The target is a bacterial ribosomal protein S18-alanine N-acetyltransferase. The site is a stretch of beta strands and neighboring loops, and the binder is a nanobody.

Target sequence: MTSIINVTPQNQDVHLDRILTIETLSFTSPWSPNAFAEEVRNPISRLWVLVVNKALMGYICFWMFDTEIQVLNIAVHPKARGRGFAEHLLAKMIESGMSKGIHQVWLEVRLSNLAAQGLYRKLGFEEVGRRPRYYKDTNEDAIVMSLTLSEGIIQRRVAN

Starting nanobody: QVQLQESGGGLVQAGGSLRLSCAKSGRNFKLFIVGWFRQAPGKEREFVAAIGGLGGTTNYADSVKGRFTILRDKGMNTAYLQMNSLEPEDTAVYYCAADPMDRTDPDNLIFWGQGTQVTVSS

Co-folded model of the target and the binder:
Amino acid sequence: MTSIINVTPQNQDVHLDRILTIETLSFTSPWSPNAFAEEVRNPISRLWVLVVNKALMGYICFWMFDTEIQVLNIAVHPKARGRGFAEHLLAKMIESGMSKGIHQVWLEVRLSNLAAQGLYRKLGFEEVGRRPRYYKDTNEDAIVMSLTLSEGIIQRRVAN
Amino acid sequence: QVQLQESGGGLVQAGGSLRLSCAKSGRNFKLFIVGWFRQAPGKEREFVAAIGGLGGTTNYADSVKGRFTILRDKGMNTAYLQMNSLEPEDTAVYYCAADPMDRTDPDNLIFWGQGTQVTVSS
């Protein structure tokens, strides 16, 4: 059974420890527990978890404001990678954005993270800029990528 | 793609005023940090002013505080630099820059306009 669950102030205690486990396994500079809690309370922010057979496999955190999405964080448990879970999270975020009139999605990715870059290009993201020496742990560039979505108002009316 | 277009530059006498505009293609600036920079002949490009996307926090270079005001129209994809009490030392090419992801650091802006000339004569 595969489900995506929105993390709220009311259910965050169920999910947070598992999120933090994946976070510390995935990043050299992981978000703190308080950083996740702040996003759960932030009205423009969404924190989604992907659960497969009661196991939390990954999560995505993004802002949705006006007509744009900014992806802040995405990770899949290292032992669950290569099974399409990151793609599934991104696809569901994109579907949700389109239904709400989102026109543009933004993200940053390490220059060295070729797997993530490949996934983002598969989904239609394109490189639009670079931030030199952005990631201080490795002194590595960030690539800024963007996905343009179609006009959501027209698509929503047609889909009815 | 995001494209920025400056306008409003020109020739003005010392003590005068100009308002520069920066228009972003497509959607509005609500989430973008927007900054103004300038480059005088023979000098490096320098920061002038910035306005953050969330909360609208403004920052100014010391040389322009009290004389320049950065503003944005959240409904119309436009940011402005109101420049008052202009002096010949303000003569420069003025550039608009913006970034959707970096809300607070104008040094890392990835989108840049072509620039507009401001000339202040004595």
């Amino acid at each position: 059974m595969t489900s995506i669950i929105n993390v709220t102030p009311q259910n965050q205690d169920v999910h947070l420890d598992r999120i933090l486990t994946i976070e510390t396994l995935s990043f050299t500079s992981p978000w703190s527990p308080n950083a996740f809690a702040e996003e759960v309370r932030n009205p423009i922010s969404r924190l989604w978890v992907l659960v497969v057979n009661k196991a939390l496999m990954g999560y995505i955190c993004f802002w949705m404001f006006d007509t744009e999405i900014q992806v802040l964080n995405i990770a899949v448990h290292p032992k669950a990678r290569g099974r399409g879970f990151a793609e599934h999270l991104l696809a569901k975020m994109i579907e949700s954005g389109m239904s709400k009139g989102i026109h543009q999605v933004w993200l940053e990715v390490r220059l060295s993270n070729l797997a993530a870059q490949g996934l983002y290009r598969k989904l239609g993201f394109e490189e639009v800029g670079r931030r030199p020496r952005y990631y201080k742990d490795t002194n590595e560039d960030a690539i800024v990528m963007s996905l343009t979505l179609s006009e959501g108002i027209i698509q929503r009316r047609v889909a009815n | 793609q995001v494209q920025l277009q400056e306008s409003g530059g020109g020739l003005v006498q010392a003590g005068g005023s100009l308002r520069l505009s920066c228009a972003k293609s497509g959607r509005n600036f609500k989430l973008f940090i927007v900054g103004w920079f300038r480059q005088a002949p023979g000098k490096e490009r320098e920061f002038v002013a910035a306005i953050g996307g969330l909360g609208g926090t403004t920052n100014y270079a010391d040389s322009v505080k009290g004389r320049f005001t950065i503003l944005r129209d959240k409904g119309m994809n436009t940011a402005y630099l109101q420049m008052n009490s202009l002096e010949p030392e303000d003569t420069a090419v003025y550039y608009c820059a913006a970034d959707p992801m970096d809300r607070t650091d104008p040094d890392n802006l990835i989108f840049w306009g072509q620039g507009t000339q401001v000339t202040v004569s004595s």

Initially, binder Val2, Phe32, Pro100, Met101 and Phe111 gather around target Trp106, with salt bridges to target Asp66 and Arg131 among the surrounding contacts. Numbering is sequential along each chain, not an antibody scheme. Every structure and binding outcome here is computed rather than measured. Each step makes substitutions in the running best nanobody and is compared with it.

## Step 1

What does glutamine in place of Met101 do?

Prediction: Computed binding goes down sharply. The methionine, in CDR3, lies against target Gln70, Trp106 and Glu108, and the variant has no reliable pose. A polar amide probably suits this partly aromatic surface poorly.

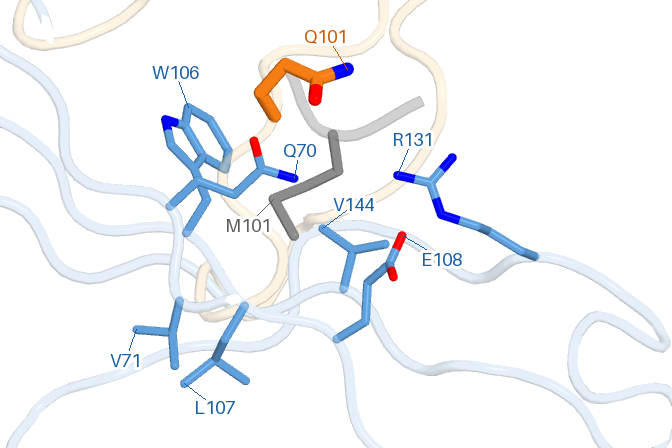
Glutamine (orange) in place of Met101 (gray), overlaid on the earlier pose, with target Gln70, Trp106 and Glu108 (blue). These views use one predicted model apiece and draw its polar contacts as dashes; the discussion ignores those that don't recur across predictions.

## Step 2

What about methionine in place of Leu31, glutamine in place of Phe32 and proline in place of Phe111?

Prediction: Predicted affinity is lower. Leu31 touches target Phe65, and both phenylalanines meet target Trp106. The variant cannot be placed confidently, perhaps through lost hydrophobic packing, but no single substitution can be blamed.

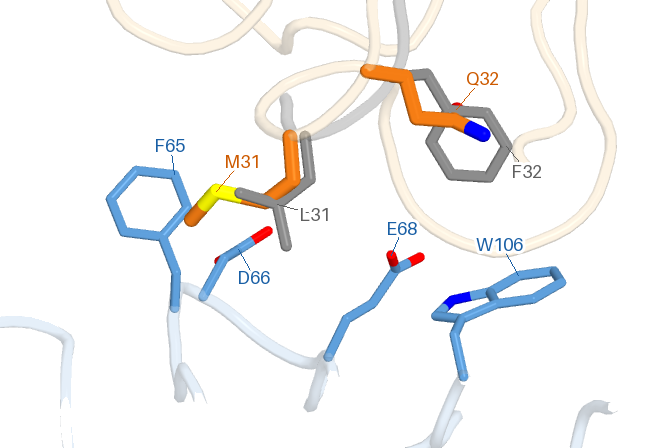
Met31 and Gln32 overlaid on the earlier pose, near target Phe65 and Trp106.

## Step 3

How does tryptophan in place of Asn108 fare?

Prediction: It is predicted to improve binding and becomes the running best. The backbone hydrogen bond to target Arg131 remains, while the tryptophan rests against target Arg131, Pro132 and Tyr134 and hydrogen bonds to the Pro132 backbone. Binder Arg103 also gains contact with Arg131. The broad ring apparently covers surface that asparagine leaves bare.

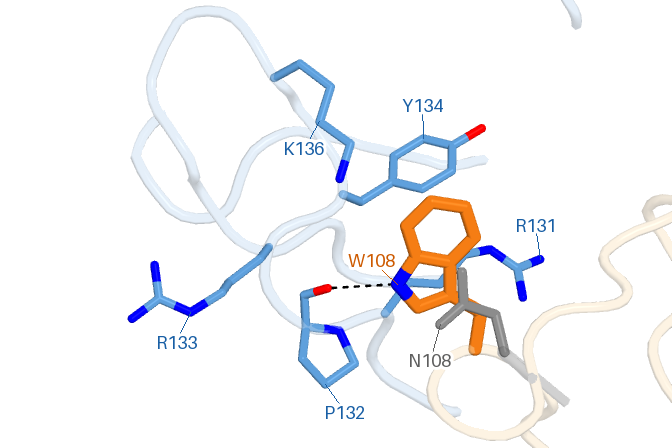
Tryptophan in place of Asn108, with target Arg131, Pro132 and Tyr134.

## Step 4

What follows from serine in place of Lys30?

Prediction: Computed binding is about level, so lysine stays. Its packing against target Phe65 and Asp66 and its salt bridge to Asp66 give way to a hydrogen bond with that aspartate. Binder Leu54 gains contact with target Ile44, while binder Arg27 loses its hydrogen bond to target His103. The charge at position 30 seems dispensable.

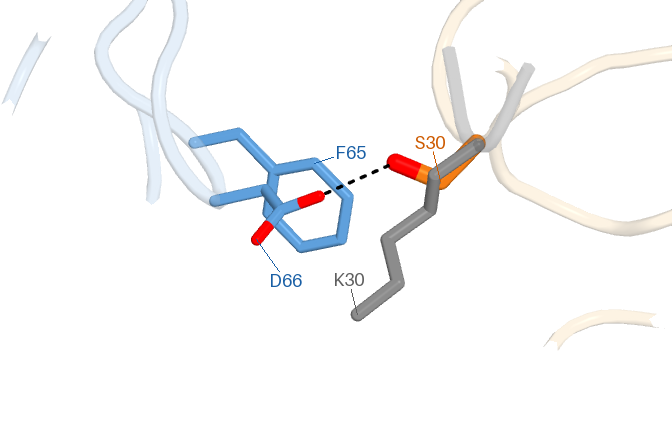
Serine in place of Lys30, with target Phe65 and Asp66.

## Step 5

What do methionine in place of Pro100 and threonine in place of Met101 do?

Prediction: They are predicted to weaken binding greatly. Both original residues lean on target Trp106, and the proline's backbone hydrogen bonds to target Gln70. No dependable pose emerges, possibly because the loop loses rigidity and reach together.

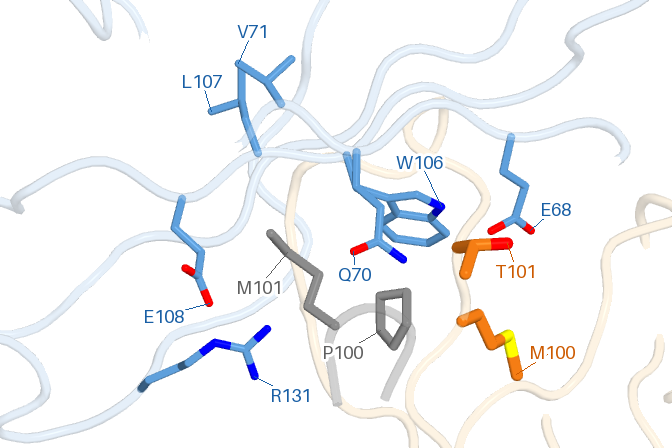
Met100 and Thr101 overlaid on the earlier pose, near target Gln70 and Trp106.

## Step 6

What about phenylalanine in place of Met101 with glycine in place of Trp108?

Prediction: The pair is computed to be unfavorable. Phenylalanine keeps methionine's contacts and adds target Gln70, but glycine retains only the backbone bond to target Arg131. Binder Arg103 also loses its bonds to target Glu108 and Tyr134. Losing the tryptophan ring plausibly outweighs the gains, which include contacts in CDR1 and CDR2, though neither substitution is tested alone.

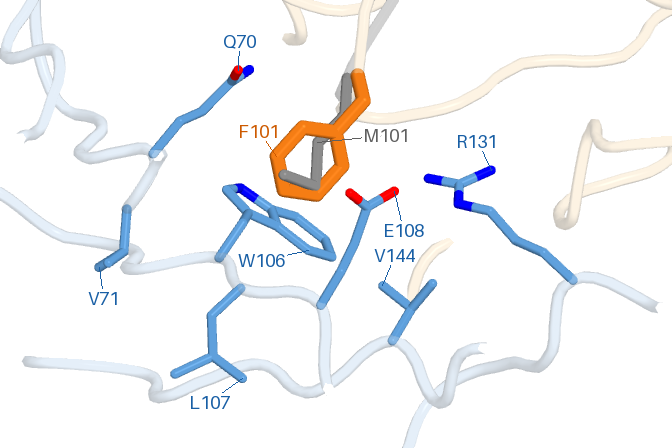
Phenylalanine in place of Met101, with target Gln70, Trp106 and Glu108.

## Step 7

How do valine in place of Arg27, tyrosine in place of Arg103 and glycine in place of Phe111 fare?

Prediction: Predicted affinity is far lower. In the running best, Arg27 hydrogen bonds to target His103, binder Arg103 forms a salt bridge with target Glu108, and Phe111 touches target Trp106. The variant has no trustworthy pose, and the three effects cannot be separated.

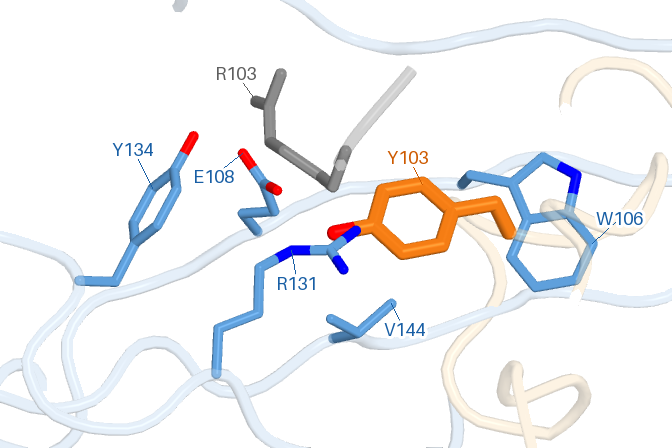
Tyr103 overlaid on the earlier pose, near target Glu108, Arg131 and Tyr134.

## Step 8

What does lysine in place of Met101 do?

Prediction: It is predicted to impair binding severely, leaving no settled pose. Methionine fits against target Trp106, Leu107 and Glu108. Despite that glutamate, partly burying a charge here is probably costly.

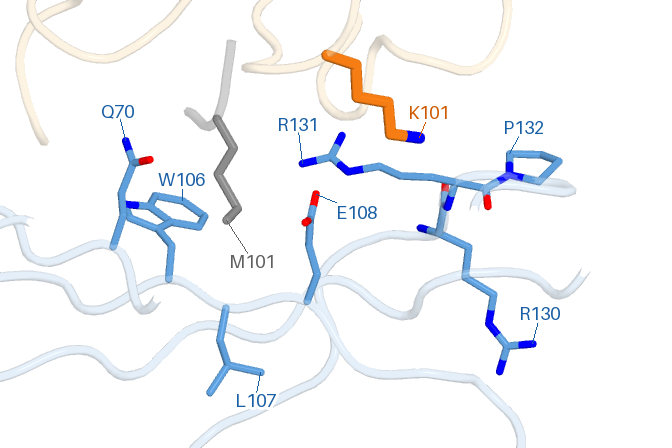
Lys101 overlaid on the earlier pose, near target Trp106, Leu107 and Glu108.

## Step 9

What happens with leucine in place of Phe111?

Prediction: Computed binding goes down steeply. Phenylalanine lies against target Trp106, whereas the variant cannot be positioned reliably. Leucine is also hydrophobic, so the ring's size or flat shape seems to matter.

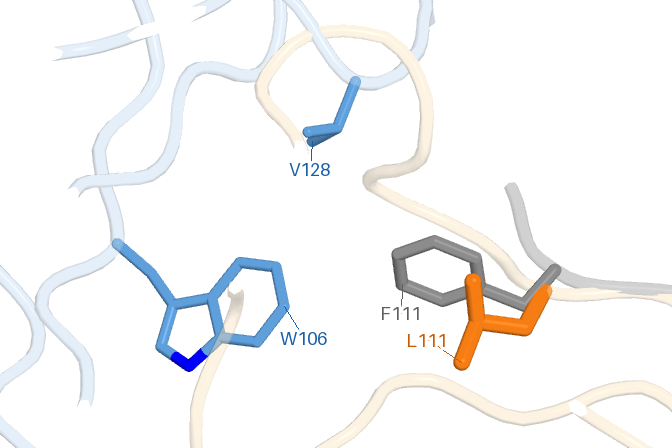
Leu111 overlaid on the earlier pose, near target Trp106 and Val128.

## Step 10

What about glutamate in place of Asp99?

Prediction: This is computed to be strongly unfavorable. Aspartate forms a salt bridge with target Arg131. Glutamate keeps the charge but yields no clear pose, suggesting that its extra length does not fit.

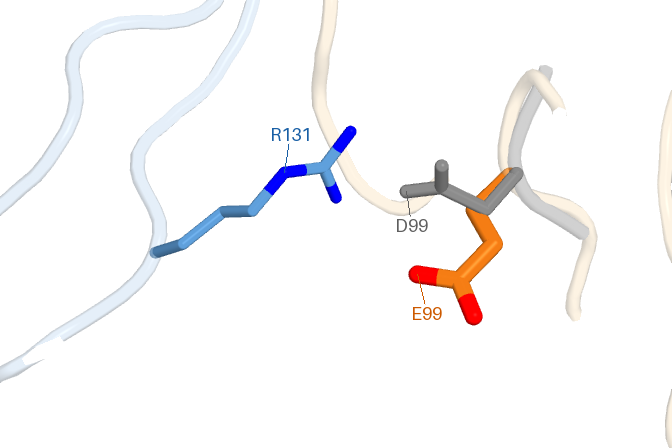
Glu99 overlaid on the earlier pose, near target Arg131.

## Step 11

What follows from lysine in place of Phe32 and tryptophan in place of Met101?

Prediction: Predicted affinity is much lower. Both original side chains give target Trp106 nonpolar neighbors. The variant's placement is uncertain, and the new charge, the added bulk or both could be responsible.

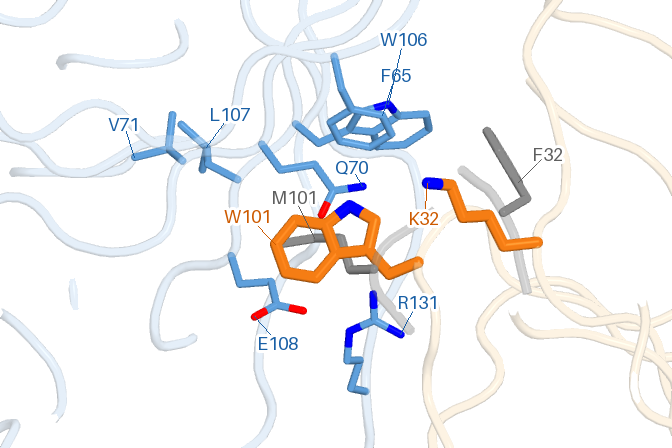
The Lys32 and Trp101 substitutions, with target Phe65, Gln70 and Trp106.

## Step 12

What do glycine in place of Lys30, serine in place of Phe32 and asparagine in place of Trp108 do?

Prediction: Together they are predicted to weaken binding greatly, and no firm pose results. They remove side chains that meet target Asp66, Trp106 and Tyr134, respectively. Losing two aromatic rings is a plausible cause.

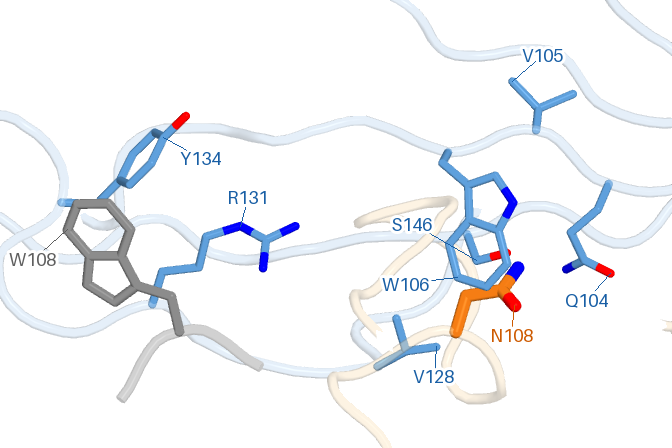
Asn108 overlaid on the earlier pose, with target Trp106, Arg131 and Tyr134.

## Step 13

How do leucine in place of Pro100 and threonine in place of Met101 fare?

Prediction: Computed binding goes far down. The original pair sits against target Trp106, and the variant lacks a convincing pose. Because step 5 also includes Thr101, the proline's own importance remains unresolved.

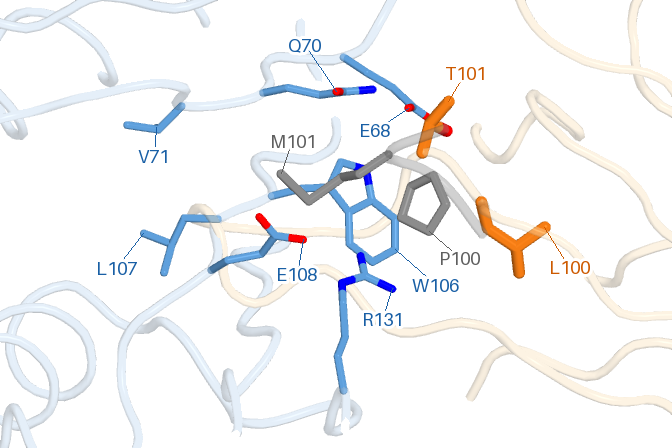
Leu100 and Thr101 overlaid on the earlier pose, near target Gln70 and Trp106.

## Step 14

What about glycine in place of Lys30 with phenylalanine in place of Met101?

Prediction: Predicted affinity is higher, and both enter the running best. Glycine gives up the salt bridge to target Asp66 and makes no lasting contact. Phenylalanine keeps target Trp106, Leu107 and Glu108 and adds Gln70. Its ring may fill the space better, although glycine could also contribute. The result supports lost Trp108 as the likely problem in step 6.

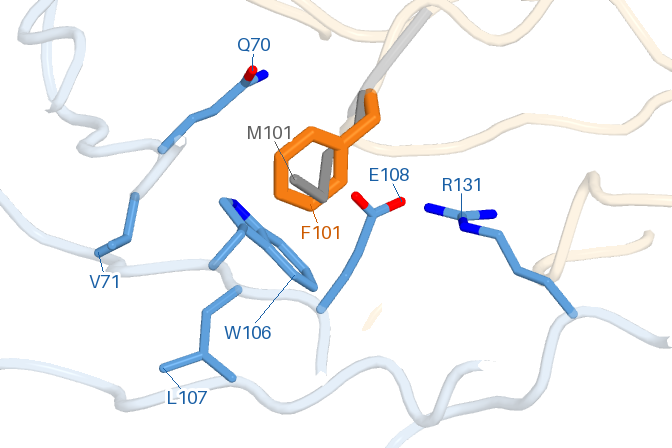
Phenylalanine in place of Met101, with target Gln70, Trp106, Leu107 and Glu108.

## Step 15

What happens with threonine in place of Asn28, tryptophan in place of Phe29 and lysine in place of Arg103?

Prediction: The trio is predicted to strengthen binding and is carried forward. Threonine keeps the hydrogen bond to target Asp66, and tryptophan, like phenylalanine, only grazes target Glu68. Lysine preserves the salt bridge to target Glu108 and the hydrogen bond to target Tyr134, still close to the like charge of target Arg131. These unchanged contacts do not explain the gain.

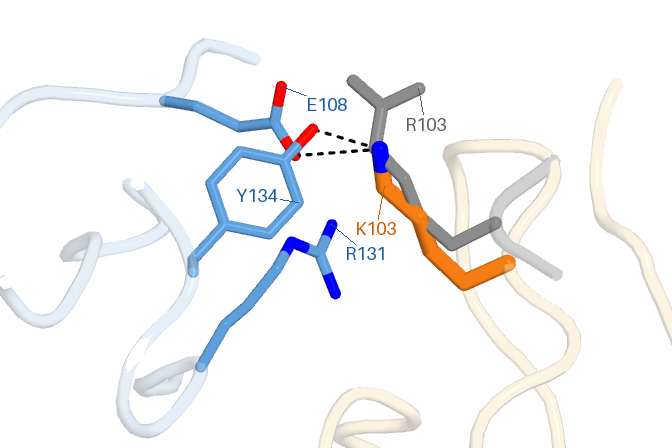
Lysine in place of Arg103, with target Glu108, Arg131 and Tyr134.

## Step 16

What do proline in place of Gly30 and tryptophan in place of Phe101 do?

Prediction: They are computed to be highly unfavorable, with no reliable pose. Glycine only skims the target, while phenylalanine fits against target Gln70 and Trp106. Tryptophan may be too large, consistent with step 11, or proline may distort CDR1.

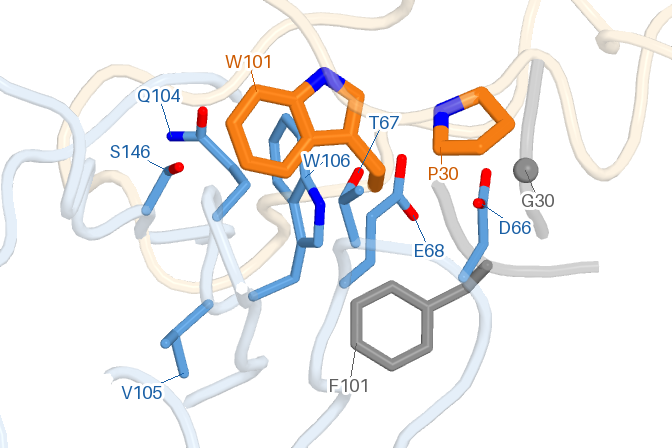
Pro30 and Trp101 overlaid on the earlier pose, with target Asp66, Glu68 and Trp106.

## Step 17

How do glycine in place of Arg27, isoleucine in place of Thr28 and glutamate in place of Pro100 fare?

Prediction: Computed binding goes down sharply. The original residues hydrogen bond to target His103, Asp66 and Gln70, respectively, and the variant cannot be placed with confidence. Lost polar contacts or a new charge beside target Trp106 could explain it.

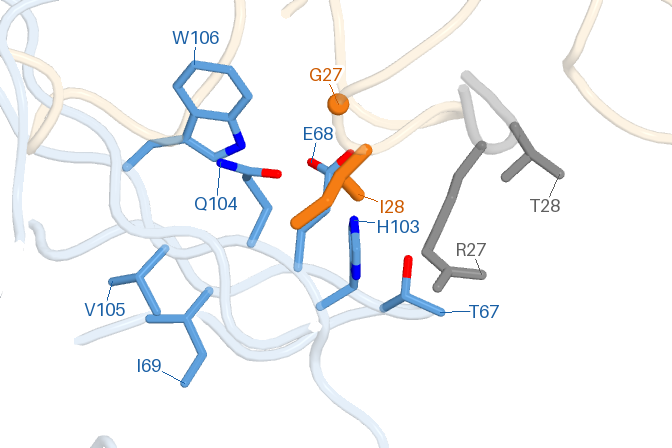
Gly27 and Ile28 overlaid on the earlier pose, with target Thr67, Glu68 and His103.

## What does this target want from a binder?

The overall best design comes from step 15 and carries Thr28, Trp29, Gly30, Phe101, Lys103 and Trp108. Its interface is modelled with confidence, and its predicted affinity is far higher than the starting nanobody's.

Final sequence: QVQLQESGGGLVQAGGSLRLSCAKSGRTWGLFIVGWFRQAPGKEREFVAAIGGLGGTTNYADSVKGRFTILRDKGMNTAYLQMNSLEPEDTAVYYCAADPFDKTDPDWLIFWGQGTQVTVSS

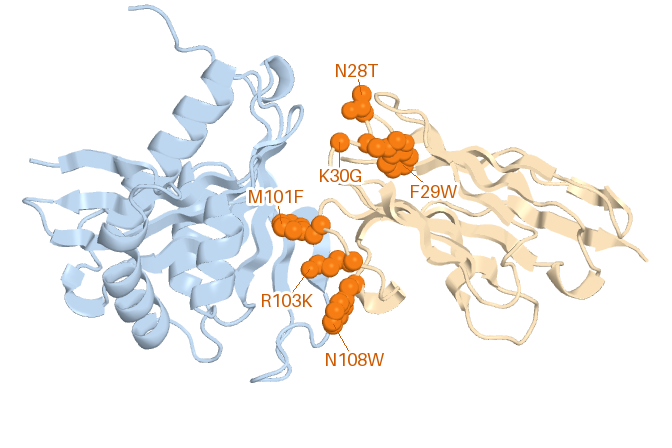
The final complex, with the target pale blue, the binder pale orange and side chains that differ from the start as orange spheres.

The predictions favor a nonpolar cluster around target Trp106, formed by binder Phe32, Pro100, Phe101 and Phe111. Position 101 suits phenylalanine or methionine, and position 111 prefers its ring to leucine. Binder Leu31 and Leu54 extend the packing to target Phe65, and binder Ile110 covers target Val128 and Val144.

Around target Arg131 and Tyr134, they favor tryptophan at binder position 108, a short aspartate at 99, and lysine or arginine at 103 to pair with target Glu108. In CDR1, Arg27 and Thr28 supply hydrogen bonds, while position 30 needs no charge.

The predictions argue against glutamine or lysine at 101 and a longer acid at 99. Designs that put threonine or tryptophan at 101, or replace Phe32, Pro100 or Trp108, also have lower predicted affinity, though that evidence comes only from combined substitutions.